# Fitting a minibinder to a DUF695 domain-containing protein

The starting design was a 92-residue minibinder that laid one strand and one helix against a DUF695 domain-containing protein from Pseudomonadota. All structures and effects described here were computed, with designs judged at the predicted interface, and none was measured.

Target sequence: MTGKTFNIQIPEAHFTLFDAERDGLPEVIVVNDALLAFPHPELFPWHLRVRLLIEETVQNGMPSPTESKLLFEIGDAIEAAVLYGCTQLGAKNALFLARSTWNEVRELLFQVHDPEIADAALRHLLKSRNWPREWEYRMHEDAQWKEAAYVFALFPLARGNDA

Starting binder: RRIILRFYDEDDEDEYYEVEIEVDPEEEDDGKLVELEATLRDFGDDEEDKELPLNLMFRPARASIEELVLELAHLIAEAFGIDNDAIEIEIE

In silico complex, binder last:
């Protein structure tokens, strides 16, 4: 069994925040743009999508400010579990790809190296408390990073090859 | 347009961080992504300019400015390690 931890330099996260539109509704999306040039996508071949349901909305499917702060707190716990696993020690197991708020859903997107580590961490987190908001997750193999490509398509006008 | 974010604790409103973000109105009108410039100020101590570790691209939208600003505040607080329990938002 090859090791599940590897010595690959993960770029320091850098974020681009977009105020966009999807299917006639506003979308606020944060993208880790350091991943645009990440040289080893094959090492993170699993796409993880976590969906948090927004309960207290204002117009156009956006959360109220109070709701948004709650969703950030829940999202931060989820992100920590995905990136570092249950112990939060050692090398990262995932790359944060994006956070989207659209049409009554907050989504967190990741590319994952070892799906069993991420699944174990998220199952543990789900059972660890009674969550004030419903959330769920799904993973599927995405060795070609098709999901990231859809997110990166937001950049065609903003950077060198993207702008 | 000018966005001012003030991060503070309700128990100690005399110590806070302030971030000022300016958007060029001509770039905002075109619906294109625009790069935001921001200045961090620490009013509990001497004011200093710090580079934000984020690239803020803004494409105008009609109904999402409040959530956009909350995302900005979250990213800024995380990037600079600000541990606050209150935030004041001013949009000019």
């Amino acid at each position: 069994m090859t090791g599940k931890t590897f010595n690959i330099q993960i770029p320091e996260a850098h974020f681009t925040l977009f105020d966009a539109e999807r299917d006639g509704l506003p979308e606020v999306i944060v993208v880790n743009d350091a991943l645009l040039a990440f040289p080893h996508p094959e090492l993170f071949p699993w796409h993880l999508r976590v969906r948090l349901l927004i309960e207290e909305t204002v117009q156009n499917g956006m959360p109220s400010p109070t709701e948004s702060k709650l969703l950030f707190e829940i999202g931060d716990a989820i992100e920590a579990a995905v990136l570092y696993g249950c112990t939060q020690l050692g090398a990262k197991n995932a790359l944060f790809l994006a956070r989207s708020t659209w049409n009554e859903v907050r989504e967190l997107l990741f590319q994952v190296h070892d799906p069993e580590i991420a699944d174990a961490a998220l199952r543990h987190l789900l059972k660890s408390r009674n969550w004030p908001r419903e959330w769920e997750y799904r993973m599927h193999e995405d060795a070609q990073w098709k999901e990231a490509a859809y997110v990166f398509a937001l950049f065609p006008l903003a950077r060198g090859n993207d702008a | 347009r000018r966005i001012i974010l003030r991060f503070y604790d309700e128990d100690d409103e005399d110590e806070y961080y302030e971030v000022e973000i300016e958007v060029d109105p001509e770039e905002e009108d075109d619906g294109k992504l625009v790069e935001l410039e921001a200045t961090l100020r620490d009013f509990g101590d001497d004011e200093e300019d710090k580079e934000l570790p984020l690239n803020l691209m803004f494409r105008p939208a009609r109904a999402s400015i409040e959530e956009l600003v909350l995302e900005l505040a979250h990213l800024i607080a995380e990037a600079f390690g600000i541990d606050n329990d209150a935030i004041e938002i001013e949009i000019e």

The binder's fifth strand paired with a target strand, N55 and M57 making backbone hydrogen bonds to target F15 and L17. Its first helix set L68, E71, L72 and L75 against a hydrophobic patch formed by target F15, L17, V28 and V30, while E67 and E71 formed salt bridges with target R106 and R99, respectively. Each design was compared with the baseline, the best one up to that point.

## 1. M57->V

The strand replacement M57->V left predicted affinity about the same. Methionine had packed on target F18 and bonded to the L17 backbone. Valine, well suited to strands, kept both and added contacts with target D19 and A158, but the baseline stayed.

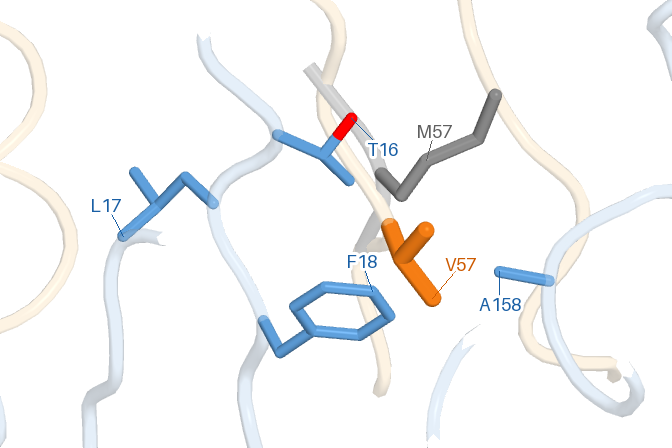
M57->V beside target T16, L17, F18 and A158, with the old side chain gray, the new one orange and the target blue. The close-ups each come from a single predicted structure, whose polar contacts are dashed; a bond that most other predictions lack is treated as absent in the text.

## 2. S64->V

S64->V, in the loop before the helix, was expected to enhance affinity. Serine had touched only target M62, whereas valine also reached P26 and V28. A nonpolar side chain probably suited these hydrophobic neighbours better. This became the baseline.

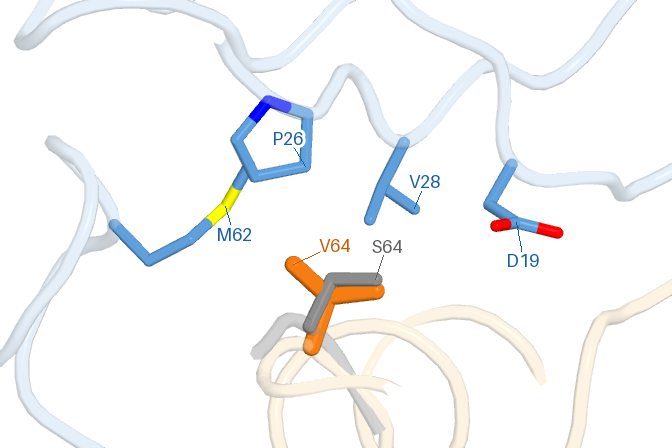
S64->V with target D19, P26, V28 and M62.

## 3. L72->V

With L72->V in the helix, the ranking hardly moved. Valine still packed on target L17, although binder L68 and E71 lost their contacts with it. The smaller residue seemed tolerable, but was not kept.

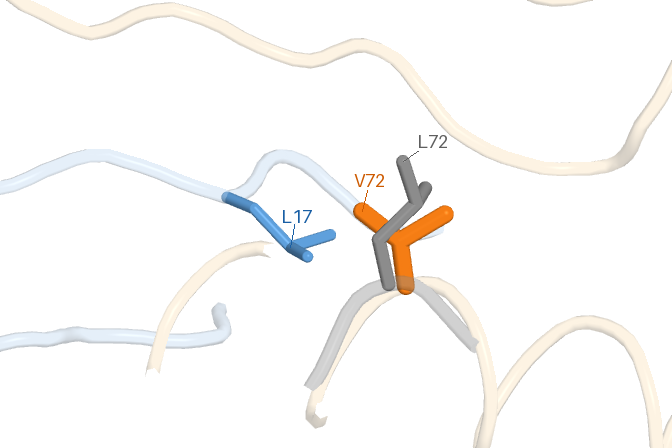
L72->V next to target L17.

## 4. M57->Y, V64->M, L75->V

Together, M57->Y, V64->M and L75->V made no real difference to predicted affinity. Tyrosine packed on target F18 where methionine had met T16 and P156. M64 lost valine's hydrophobic contacts, and V75 kept target F15 but not L17 or V30. Gains and losses may have cancelled, and the baseline stood.

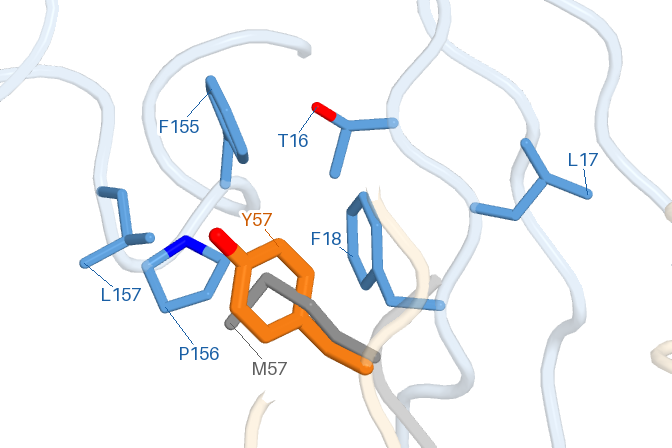
M57->Y among target T16, L17, F18, F155, P156 and L157.

## 5. P53->T

Predicted affinity fell with P53->T, just ahead of the pairing strand. Proline had made a backbone hydrogen bond with target F15, while threonine bonded to H14 instead. Proline's rigidity may have held the chain in position for pairing, and it was retained.

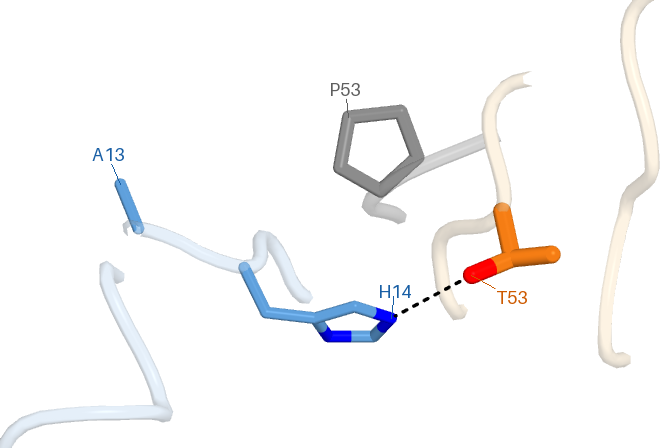
P53->T near target A13 and H14.

## 6. M57->L, R59->E, L75->M

The combination of M57->L, R59->E and L75->M ranked worse and was dropped. Leucine reproduced methionine's contacts, and M75 kept target F15 and V30 but lost L17. In the loop, E59 gave up arginine's packing and salt bridge with target D19. Placing an acid beside an acid was a plausible cause, though not an isolated one.

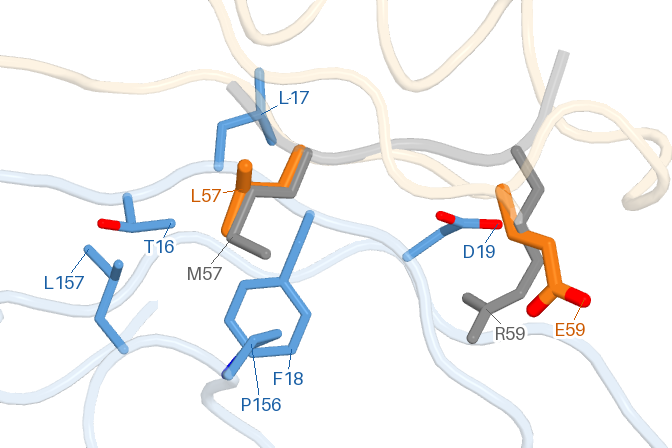
M57->L and R59->E with target T16, L17, F18, D19, P156 and L157.

## 7. N55->W, F58->H, E71->L

N55->W, F58->H and E71->L were expected to reduce affinity sharply. The binder could no longer be placed reliably, so there were no new contacts to read. N55 had paired with the target strand, F58 had only grazed target D19, and E71 had bridged to target R99. Bulk in the strand or the lost charge could have been responsible. All three were discarded.

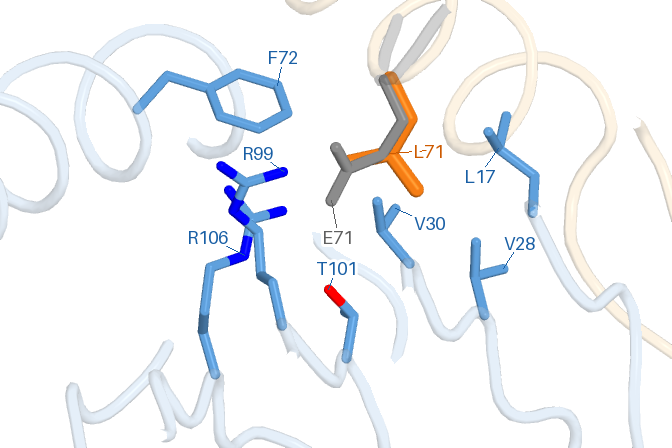
E71->L with target L17, V28, V30, F72, R99, T101 and R106.

## 8. P53->N, M57->V, H74->D

Predicted affinity dropped with P53->N, M57->V and H74->D, leaving the baseline in place. Like threonine earlier, N53 traded the bond with target F15 for one with H14. V57 behaved as in design 1, where it had been neutral. In the helix, histidine had hydrogen-bonded to target D76 and R99; aspartate bridged to R99 but brought a like charge close to D76. Positions 53 and 74 were therefore the likelier culprits.

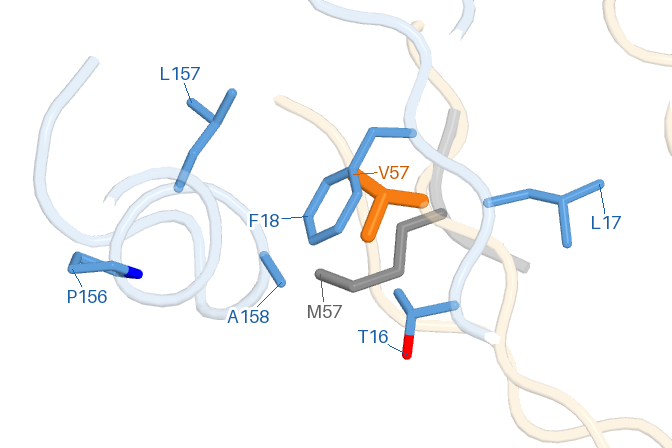
M57->V with target T16, L17, F18, P156, L157 and A158.

## 9. D12->H, G31->Y, L75->V

Predicted affinity rose with D12->H, G31->Y and L75->V. Loop position 12 made no lasting target contact either way, and V75 kept target F15 and V30 while losing L17. In another loop, tyrosine packed on target D19 and hydrogen-bonded to its backbone, where glycine had offered nothing. That new contact was an attractive explanation, but it was not tested alone. All three entered the baseline.

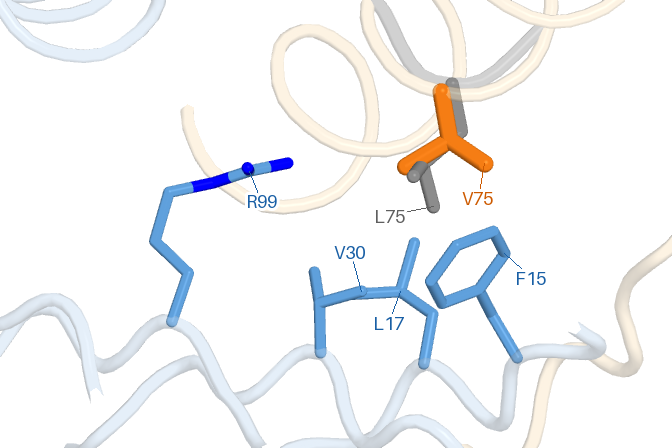
L75->V facing target F15, L17, V30 and R99.

## 10. L33->N, L56->I, E67->Q

The design carrying L33->N, L56->I and E67->Q ranked worse and was set aside. Position 33 stayed clear of the target, and I56 packed on target L17 as leucine had. Glutamine kept the hydrogen bond to target S68 but lost the T101 contact and the R106 salt bridge, while binder E71 shed packing and bridged to R106. This suggested that the charge at 67 helped seat the helix.

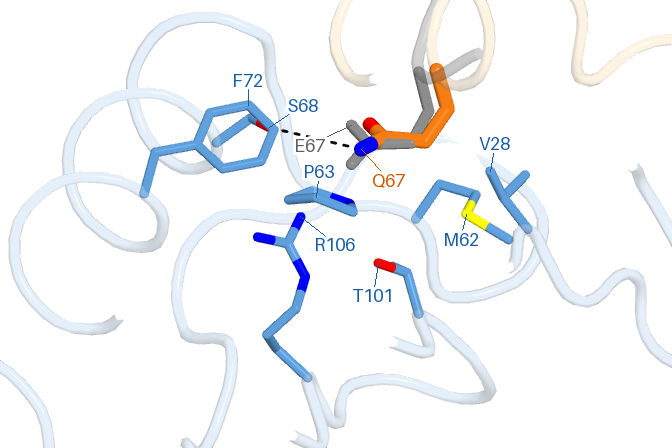
E67->Q amid target V28, M62, P63, S68, F72, T101 and R106.

## 11. L56->M

L56->M had little effect on predicted affinity. Both side chains packed on target L17 from the strand, so a flexible hydrophobic residue of similar size apparently served equally well. Leucine stayed.

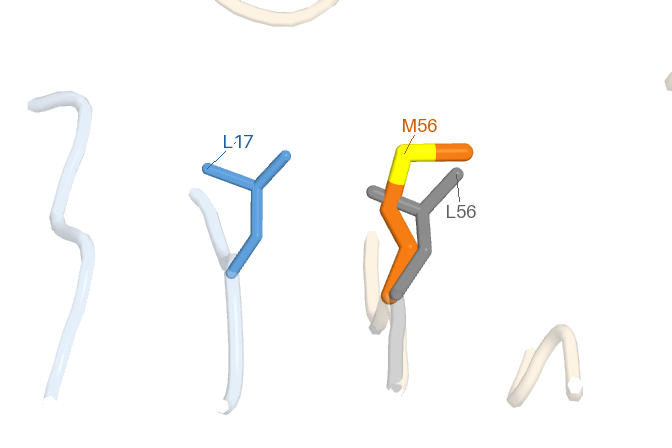
L56->M against target L17.

## 12. F58->L

The strand replacement F58->L ranked better and joined the baseline. Both residues merely brushed target D19, and binder M57 and R59 each lost a contact, so the contacts did not explain the gain.

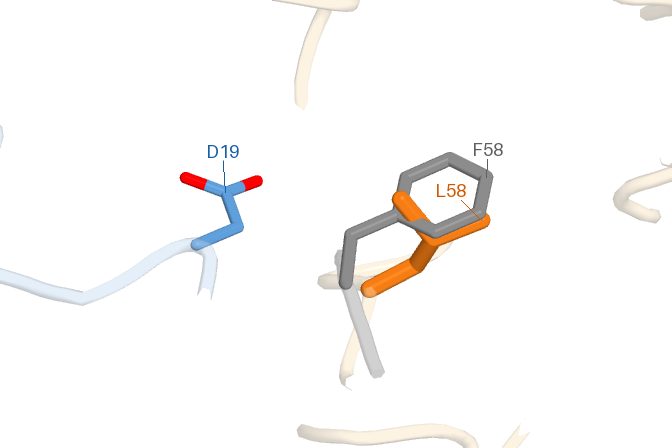
F58->L near target D19.

## 13. N55->I, L56->V, E78->K

N55->I, L56->V and E78->K together were expected to reduce affinity. I55 preserved the strand pairing and added packing on target H14. In the helix, K78 turned like-charge encounters with target D76 and E79 into salt bridges. V56, however, scarcely reached target L17, and that lost packing may have outweighed the exposed charge pairs. None was kept.

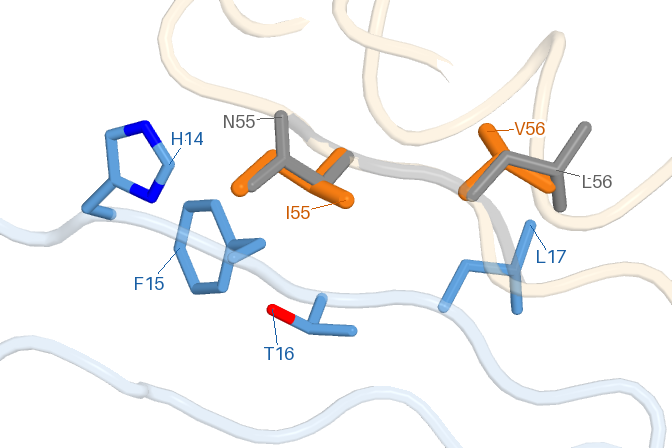
N55->I and L56->V along target H14, F15, T16 and L17.

## 14. L54->A, L68->F, E71->A

Predicted affinity fell steeply with L54->A, L68->F and E71->A, and the baseline held. F68 kept leucine's contacts and added target F18, but both alanines only skimmed the surface. Position 54 lost its packing on target F15 and T16, and position 71 lost its hydrophobic packing and the bridge to target R99. The truncations probably hollowed out the interface, though crowding by phenylalanine could not be excluded.

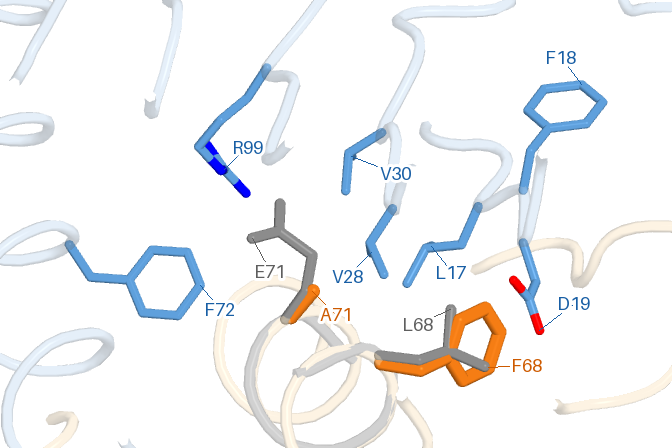
E71->A and L68->F with target L17, F18, D19, V28, V30, F72 and R99.

## 15. E71->D

E71->D ranked about level with the baseline and was not adopted. The shorter acid lost packing on target L17, V28 and R99, yet kept V30, F72 and the R99 salt bridge. Charge thus seemed to matter more here than length.

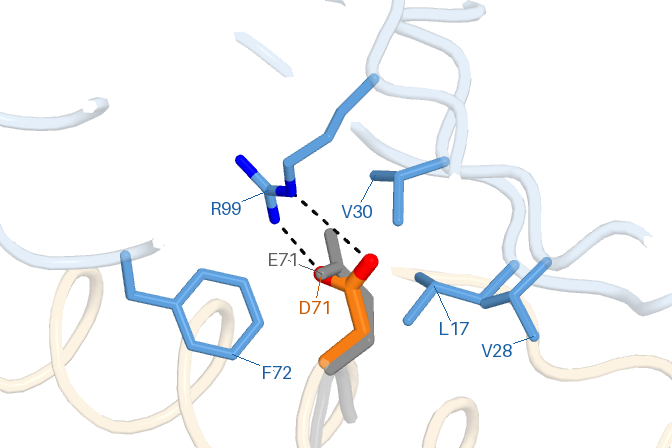
E71->D with target L17, V28, V30, F72 and R99.

## 16. L72->F

With L72->F, predicted affinity declined, so leucine remained. The larger ring made only glancing contact with target L17, and binder P53 and I65 lost packing on target H14 and P26. Since valine had been tolerated, the ring's bulk may have shifted the helix.

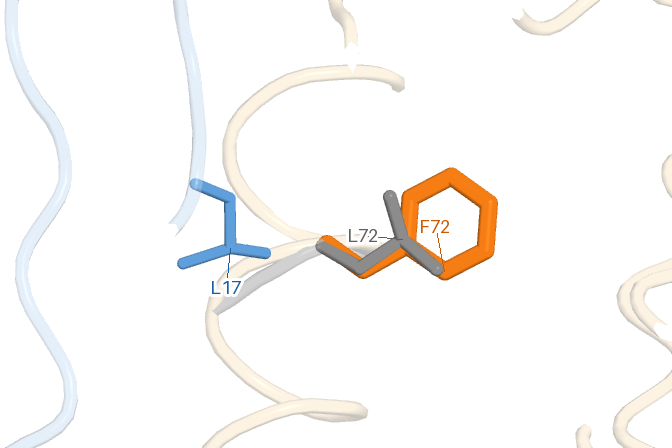
L72->F beside target L17.

## What the predictions favor

Design 12 was the best overall, combining D12->H, G31->Y, F58->L, S64->V and L75->V. It ranked far better than the start, with a confidently predicted interface.

Final binder: RRIILRFYDEDHEDEYYEVEIEVDPEEEDDYKLVELEATLRDFGDDEEDKELPLNLMLRPARAVIEELVLELAHVIAEAFGIDNDAIEIEIE

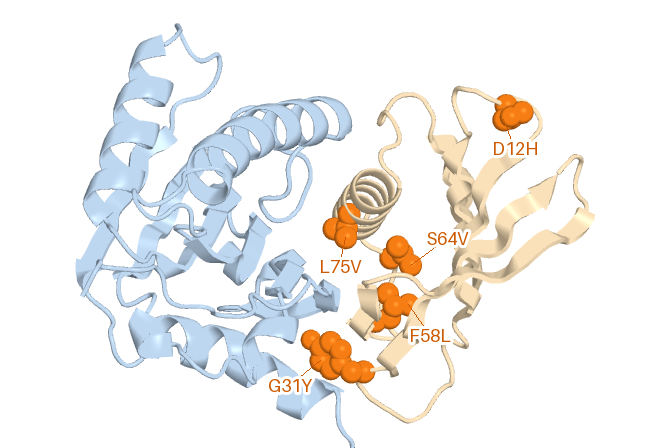
The final complex, with the target pale blue, the binder pale orange and the side chains that differ from the start as orange spheres.

The predictions favored a binder strand paired with target F15, L17 and D19, led in by P53, with side chains at 54 and 56 long enough to pack on target F15 and L17. Position 57 accepted valine as readily as methionine. Leucine was preferred to phenylalanine at 58, and valine to serine at 64, although V64's contacts did not persist in the final model.

On the helix, aliphatic residues at 68, 72 and 75 covered the target's hydrophobic patch, while acids at 67 and 71 met target R106 and R99. Binder Y31 and R59 engaged target D19. The evidence argued against replacing P53 or putting phenylalanine at 72. Less certainly, because these replacements came in groups, it also argued against shortening 54 or 56, neutralizing 67 or 71, and placing acids at 59 or 74 beside the target's own.